# Side-chain swaps in a nanobody against Tad2

The target is a Thoeris anti-defense Tad2 family protein from Bacillus.

Target sequence: MERLLMEFNEALVLLKSGKKITRESKRKPPFIALDGSDIMEKCGHPISGYGTYTPWKPTQVDILASEWVEA

Starting nanobody, numbered sequentially along the chain: DVQLVESGGGLVQPGGSLRLSCAASGRTISNYPMGWFRQAPGKAREFVVAIFPGDVTADAVSLEGRFTISRDNAKNTVYLQINSLRPEDTAVYYCASKTPRGTSIMNPNNPGLYWGQGTLVTVSS

Here is the predicted structure of the unmutated complex.
């Protein structure tokens, strides 16, 4: 099924509601989610399977992207 | 192939309430962002409110929460509840649906939206 692609302003609505978001162009983590009032990035470690969960630092590319999807 | 048909417009007094309906065909509305826009005489079309898959909603801050979107998936119909109506709410109200690859449902200038023909709401004393 074709995934719904979103601009960041739409994806941000979903993020604020508690949904996980990511860029379609990325295969695996990172995904972006709320943790309380913080916006966090979950990154997978490719070798160990251990992930990291750090504050998200959006880039201009992220803000301007048009292929955001619900994760 | 997607068709949206708005209904429920009419004449209302200030302070009143009205519910608009948008019957959709050619698409299962639960899978796509749906939205309401309005265009007052001589004004540009403006975003009012949207509903996303999973029933997440967003509204225009300037409307002070007076506009509520909902949907009935069994009837494939989206609703707009308008409360505390004011004369400045007089406009043609349009239902819109986003394509999977279109731009934002919240952008009134998005050529990738499917639009209904509109329903007129008139608020006058």
């Amino acid at each position: 099924m074709e995934r719904l692609l979103m601009e960041f302003n739409e994806a941000l609505v979903l993020l604020k509601s508690g949904k996980k978001i990511t860029r379609e162009s990325k295969r695996k983590p990172p995904f972006i989610a709320l943790d309380g009032s913080d916006i966090m990035e979950k990154c997978g470690h490719p070798i160990s399977g251990y992930g990291t969960y750090t504050p998200w630092k959006p880039t201009q590319v992220d803000i301007l992207a048009s292929e955001w999807v619900e994760a | 192939d997607v068709q949206l048909v708005e209904s429920g417009g009419g004449l209302v007094q200030p302070g009143g309430s009205l519910r608009l309906s948008c019957a959709a065909s050619g698409r299962t509305i639960s899978n796509y962002p749906m939205g309401w826009f309005r265009q007052a005489p001589g004004k540009a079309r403006e975003f009012v409110v949207a509903i996303f898959p999973g029933d997440v909603t967003a509204d225009a801050v300037s409307l002070e929460g007076r506009f509520t979107i909902s949907r009935d998936n069994a009837k494939n119909t989206v609703y707009l509840q308008i409360n505390s109506l004011r004369p400045e709410d007089t406009a043609v109200y349009y239902c819109a649906s986003k394509t999977p690859r279109g731009t934002s449902i919240m952008n009134p200038n998005n050529p990738g939206l499917y639009w209904g023909q509109g329903t007129l709401v008139t608020v006058s004393s």

Nothing here was measured: all structures and effects on binding are computed predictions.

## Trial 1: Pro33Phe/Ser104His

Pro33Phe/Ser104His scores below the starting design. In the original, CDR1's Pro33 rests against target Leu4, while CDR3's Ser104 hydrogen-bonds to target Asn9 and lies against Glu7 and Glu10. The variant cannot be placed reliably, perhaps because one or both larger rings crowd the interface.

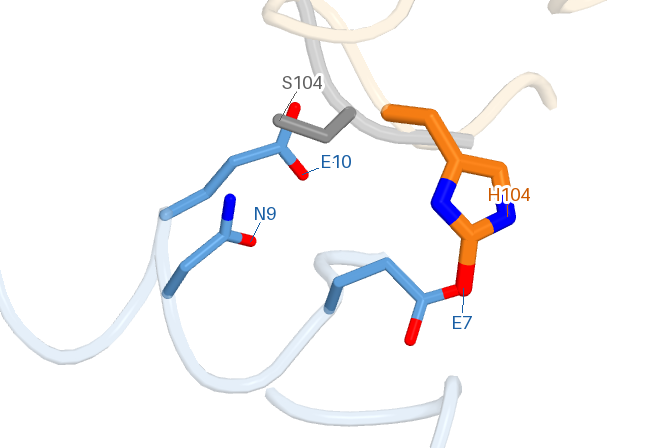
Ser104His near target Glu7, Asn9 and Glu10, with the old side chain gray, the new one orange and target residues blue. The close-ups each come from a single predicted structure, whose polar contacts are dashed; only those that persist from model to model count as bonds in the text.

## Trial 2: Val56Asn/Met106His

With Val56Asn/Met106His, predicted binding is reduced. Val56 in CDR2 and Met106 in CDR3 both touch the target helix at Val13, also reaching Ser17 and Asn9 respectively. Their polar replacements may cover this valine less well, though no dependable pose emerges to show it.

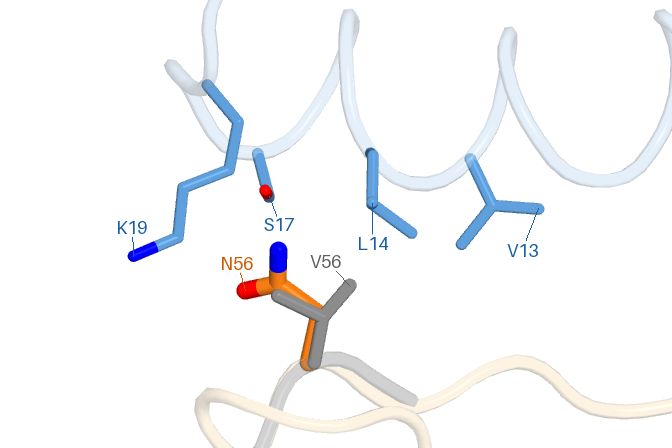
Val56Asn, overlaid on the earlier pose, near target Val13, Leu14, Ser17 and Lys19.

## Trial 3: Phe52Trp/Arg101Lys

Phe52Trp/Arg101Lys leaves predicted binding essentially unchanged. In CDR2, tryptophan keeps phenylalanine's contacts with target Glu10, Val13 and Leu14 and adds a hydrogen bond to Glu10. In CDR3, lysine loses arginine's salt bridge to target Glu2 and only grazes Leu5. Gain and loss may cancel, and the starting design remains the running best.

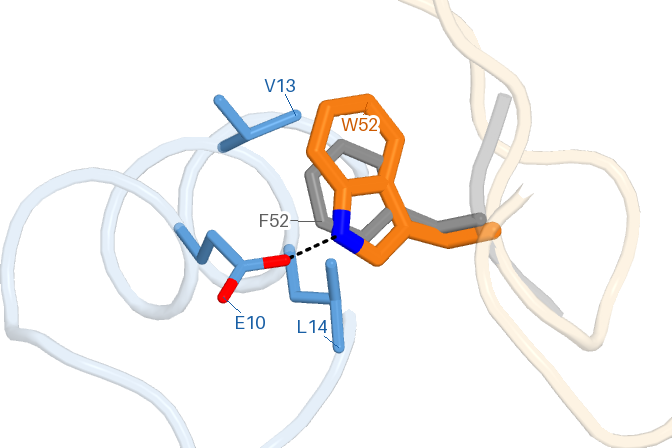
Phe52Trp near target Glu10, Val13 and Leu14.

## Trial 4: Pro53Tyr

Pro53Tyr comes out behind in the prediction. Pro53 in CDR2 sits against target Leu4, and with tyrosine the binding arrangement becomes uncertain. Proline's compact ring may fit better, or its rigidity may help shape the loop.

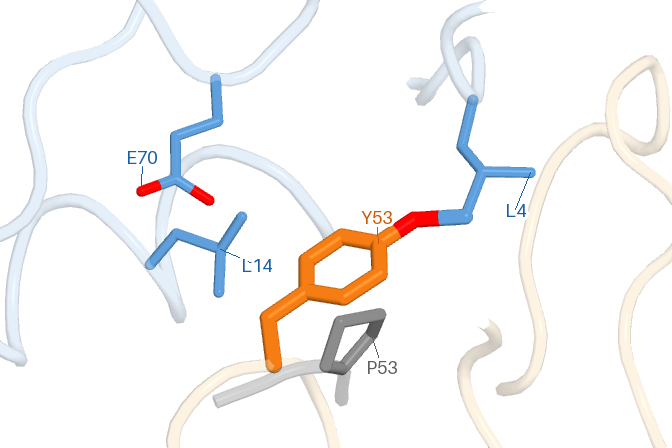
Pro53Tyr near target Leu4, Leu14 and Glu70.

## Trial 5: Ser104Asn/Asn109Gly

Ser104Asn/Asn109Gly scores above the starting design and becomes the running best. Asn104 retains serine's contacts, including the hydrogen bond to target Asn9, and its longer amide side chain adds a bond to Glu7. Binder position 109 makes no lasting contact either way, so Asn104 is the likelier contributor, although this pair cannot establish that.

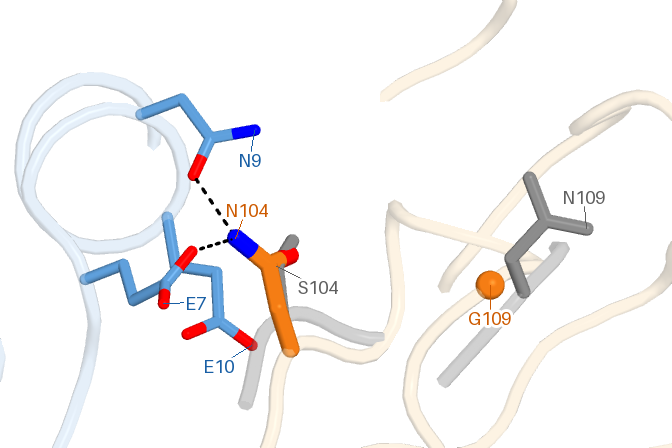
Ser104Asn/Asn109Gly, with target Glu7, Asn9 and Glu10.

## Trial 6: Phe52Asn/Ala58Ile

Predicted binding is sharply reduced by Phe52Asn/Ala58Ile, and no convincing complex forms. Asparagine removes the ring that covered target Val13 and Leu14, while isoleucine adds bulk where CDR2's Ala58 already met Val13. Lost hydrophobic cover or crowding could be responsible.

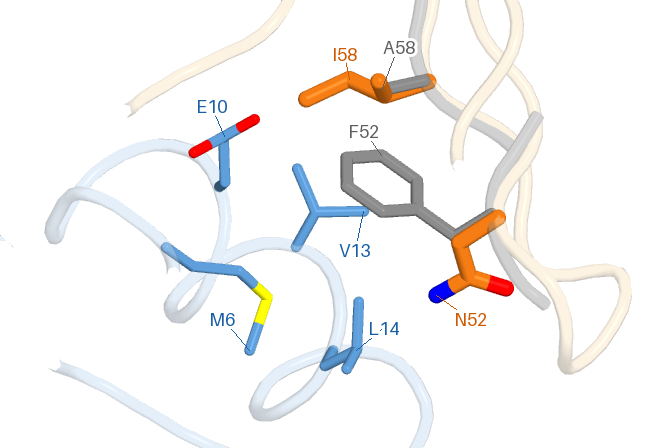
Phe52Asn/Ala58Ile, overlaid on the earlier pose, near target Met6, Glu10, Val13 and Leu14.

## Trial 7: Lys98Thr/Pro100Ile

Lys98Thr/Pro100Ile falls far behind in the prediction, with no reliable placement. CDR3's Lys98 formed a salt bridge with target Glu10 and a hydrogen bond to the Leu5 backbone, which Pro100 also bonded through its own backbone. Threonine lacks lysine's reach and charge, and replacing proline may loosen the loop.

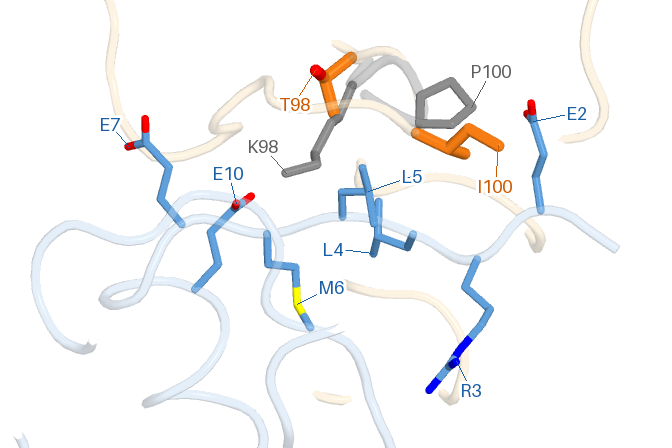
Lys98Thr/Pro100Ile near the target stretch from Glu2 to Glu7, and Glu10.

## Trial 8: Lys98Gln/Asn104His

Lys98Gln/Asn104His scores far below the running best. Neutral glutamine cannot reproduce the salt bridge to target Glu10, and histidine may fit poorly where asparagine bonded to target Glu7 and Asn9. With the pose unresolved, both explanations remain tentative.

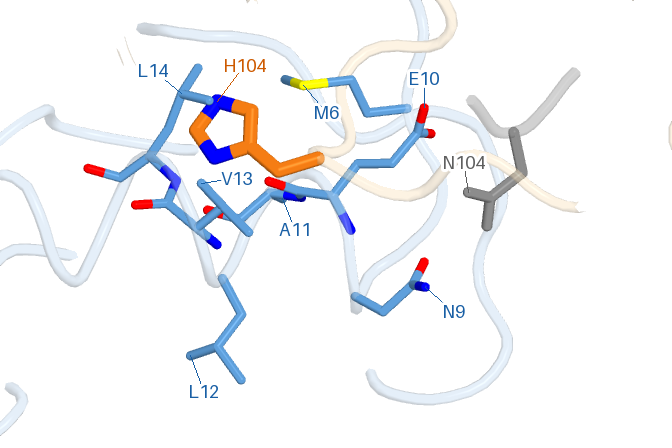
Asn104His, overlaid on the earlier pose, near target Asn9, Glu10 and Val13.

## Trial 9: Asn104Trp

Asn104Trp alone greatly reduces predicted binding. A large indole replaces the small amide nestled among target Glu7, Asn9 and Glu10, and the nanobody no longer finds a trustworthy position. This polar site probably has little room for a ring.

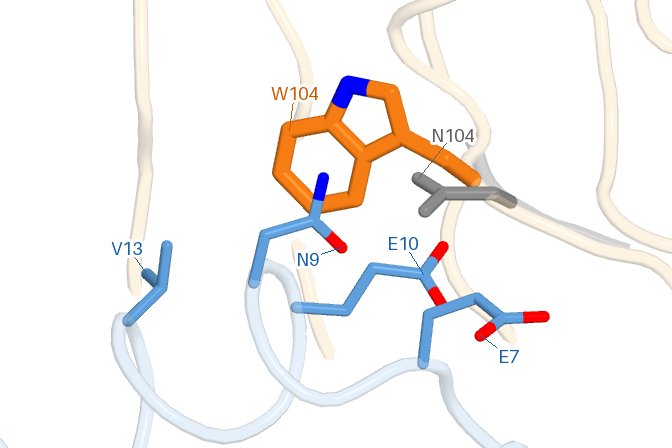
Asn104Trp near target Glu7, Asn9, Glu10 and Val13.

## Trial 10: Arg101Asp/Ile105Val

The Arg101Asp/Ile105Val variant comes out far behind in the prediction and lacks a credible pose. Aspartate puts negative charge where arginine paired with target Glu2, making repulsion plausible. CDR3's Ile105 bonded to target Glu10 through its backbone, which valine could also do, but that swap's effect is not isolated.

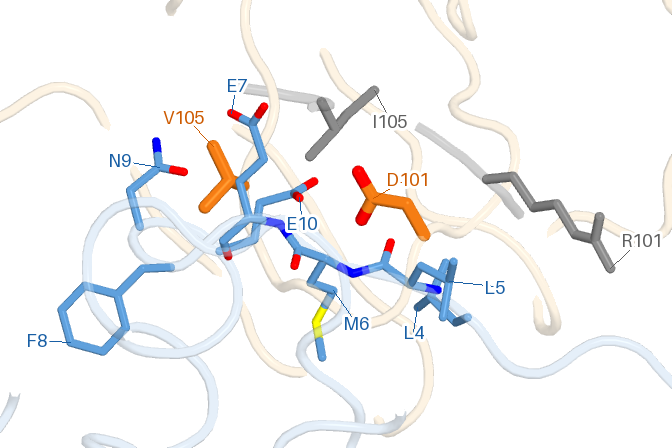
Arg101Asp/Ile105Val, overlaid on the earlier pose, near target residues Leu4 to Glu10.

## Trial 11: Thr57Tyr/Thr103Tyr

After Thr57Tyr/Thr103Tyr, predicted binding is about the same, and neither swap is kept. CDR2 position 57 skims target Val13 before and after. In CDR3, Thr103 brushed target Leu5 and Glu10, and tyrosine brushes only Glu10. These peripheral positions seem to accept rings without using them.

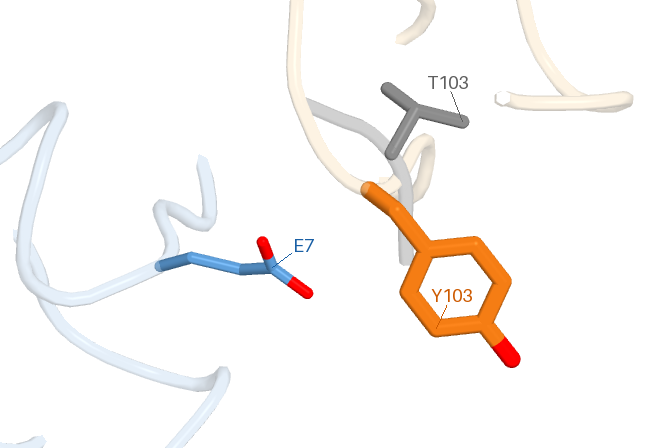
Thr103Tyr near target Glu7.

## Trial 12: Lys98Arg

Lys98Arg improves predicted binding and is carried forward. Arginine preserves the salt bridge to target Glu10 and the hydrogen bond to the Leu5 backbone, while lysine's packing against Leu4 and Glu10 disappears. The contacts alone do not explain the gain, though the broad guanidinium group may bridge its partners with better geometry.

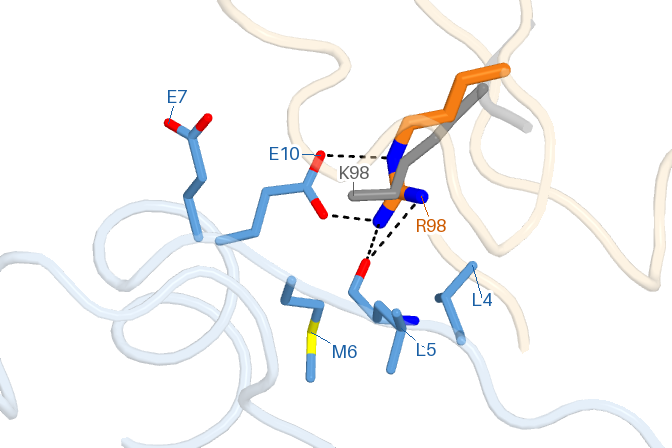
Lys98Arg near target Leu4, Leu5, Met6, Glu7 and Glu10.

## Trial 13: Thr99Ser/Arg101Tyr

Thr99Ser/Arg101Tyr scores below the running best. CDR3 position 99 stays in faint contact with target Leu4. Tyr101 still lies against target Leu5 but gives up arginine's salt bridges, which in the running best reach Glu2 and Glu24. Binder Pro53 also loses its contact with Leu4. The missing charge is a likely cause.

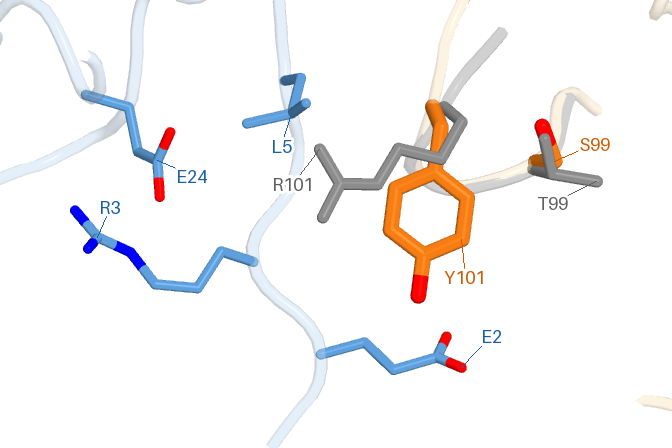
Thr99Ser/Arg101Tyr near target Glu2, Arg3, Leu5 and Glu24.

## Trial 14: Arg98Gly

With Arg98Gly, the design comes out behind in the prediction. Glycine has no side chain to reach target Glu10 or the Leu5 backbone, and it makes no persistent contact. This single swap supports the value of a long, positive residue here.

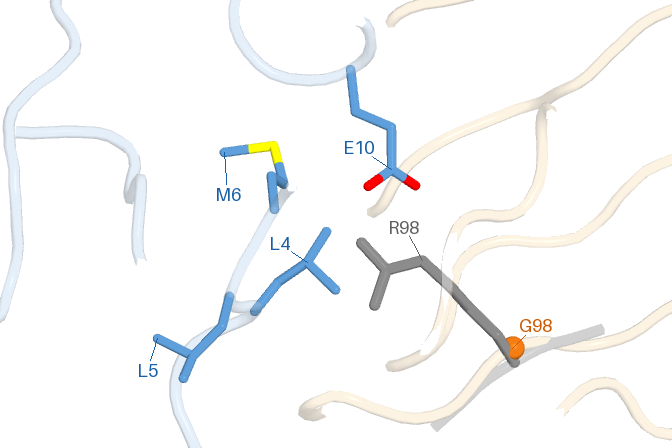
Arg98Gly near target Leu4, Leu5, Met6 and Glu10.

## Trial 15: Val56Ser/Thr99Ala

Predicted binding is improved by Val56Ser/Thr99Ala, which becomes the running best. Ser56 keeps valine's contacts with target Val13 and Leu14 and now hydrogen-bonds to Ser17 and Lys19. A small hydroxyl seems suited to this boundary between hydrophobic and polar surface.

Binder Ala99 drops threonine's marginal contact with target Leu4. Elsewhere, binder Phe52 reaches target Met6, and the binder's Gly54 backbone bonds to Lys19. The credit belongs to the pair, since neither swap is tested alone.

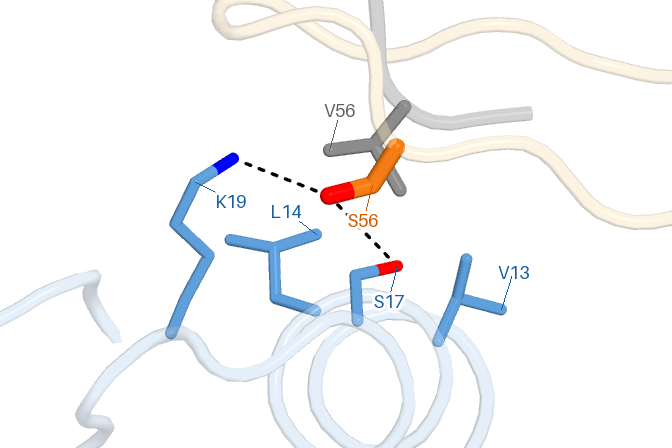
Val56Ser near target Val13, Leu14, Ser17 and Lys19.

## Trial 16: Ile105Trp

Ile105Trp scores far below the running best, leaving the complex poorly defined. Isoleucine's contact was a backbone hydrogen bond to target Glu10, so the contacts offer no direct explanation. The bulky ring may distort CDR3 and displace that backbone.

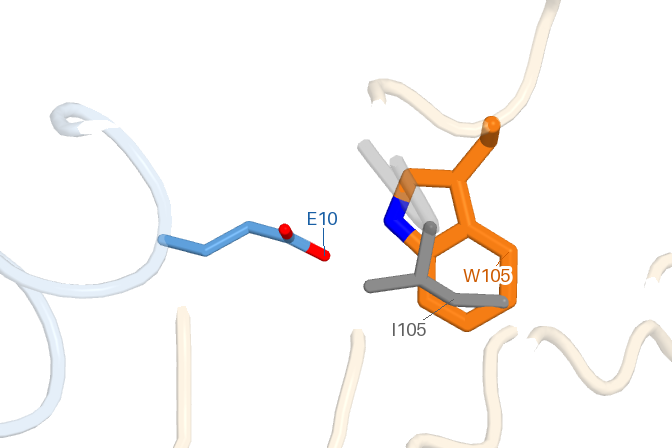
Ile105Trp, overlaid on the earlier pose, near target Glu10.

## Trial 17: Gly54Tyr/Arg98Gly

Gly54Tyr/Arg98Gly reduces predicted binding severely, and no dependable pose remains. Arginine's links to target Glu10 and Leu5 are removed again, while tyrosine may disturb the CDR2 backbone that bonded to target Lys19. Arg98Gly alone cost less, suggesting added harm from Tyr54, although the parent designs differ.

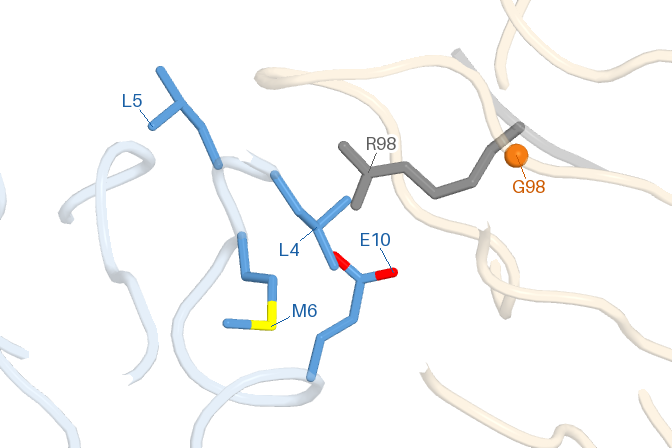
Arg98Gly, overlaid on the earlier pose, near target Leu4, Leu5, Met6 and Glu10.

## Trial 18: Asn104Ser

Asn104Ser, a return to the starting residue, comes out behind in the prediction. Serine keeps the hydrogen bond to target Asn9 but loses the one to Glu7. Binder Arg98 gains packing against Glu10, while Phe52 loses touch with target Met6. This reversal isolates asparagine's advantage, plausibly its longer reach.

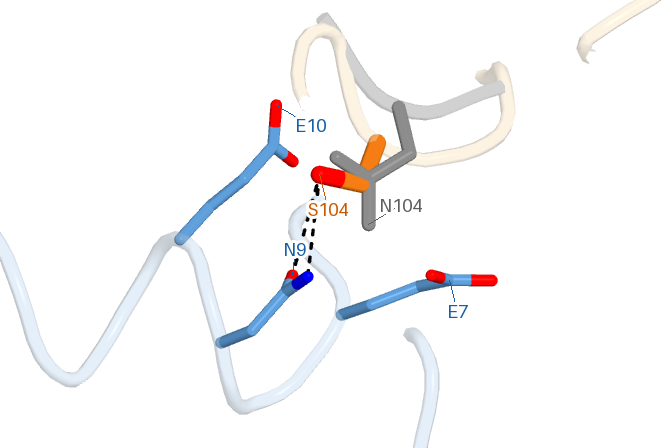
Asn104Ser near target Glu7, Asn9 and Glu10.

## Trial 19: Ser56Gly/Pro100Ser

Ser56Gly/Pro100Ser scores far below the running best and cannot be positioned with confidence. Glycine removes the hydroxyl that suited target Ser17 and Lys19. Serine replaces the proline that lay against target Glu2 and bonded to the Leu5 backbone. Both swaps add flexibility, which may unsettle the loops.

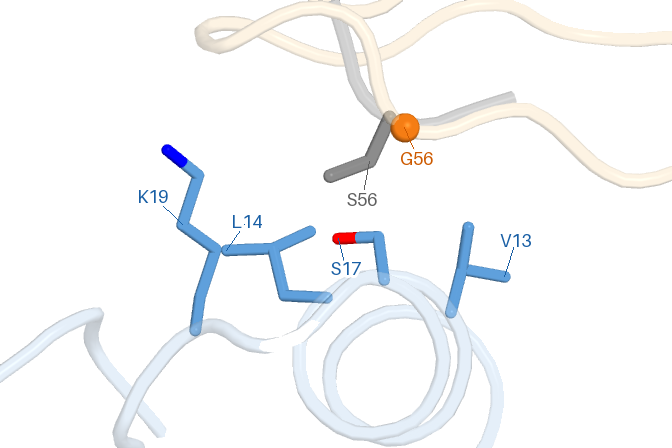
Ser56Gly, overlaid on the earlier pose, near target Val13, Leu14, Ser17 and Lys19.

## The final design

The overall best, from trial 15, carries Val56Ser/Lys98Arg/Thr99Ala/Ser104Asn/Asn109Gly. It comes out far ahead of the start in the prediction, with moderate confidence in its interface.

Final sequence: DVQLVESGGGLVQPGGSLRLSCAASGRTISNYPMGWFRQAPGKAREFVVAIFPGDSTADAVSLEGRFTISRDNAKNTVYLQINSLRPEDTAVYYCASRAPRGTNIMNPGNPGLYWGQGTLVTVSS

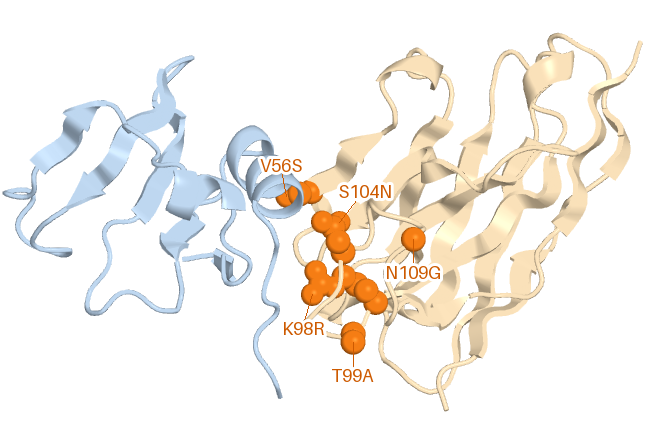
The whole final complex, with the target pale blue, the binder pale orange and side chains that differ from the start as orange spheres.

## What this target wants from a binder

The predictions favor a CDR3 that answers the target's acidic residues. Binder Arg98 links target Glu10 to the Leu5 backbone, Arg101 pairs with Glu2, and Asn104 bonds to Glu7 and Asn9. Binder Pro100 and Ile105 add backbone hydrogen bonds.

On the target's helix, they favor an aromatic residue at binder position 52 over Val13 and Leu14, with Ala58 and Met106 alongside. A small hydroxyl at 56 and the Gly54 backbone serve the polar edge at target Ser17 and Lys19, while binder Pro33 and Pro53 cover target Leu4.

The predictions argue against removing the positive charge at binder position 98 and against large aromatics at 53, 104 or 105. Losing the charge at 101 or the proline at 100 also looks risky, though that evidence comes only from paired swaps. Tyrosines added together at the peripheral positions 57 and 103 bring no predicted gain.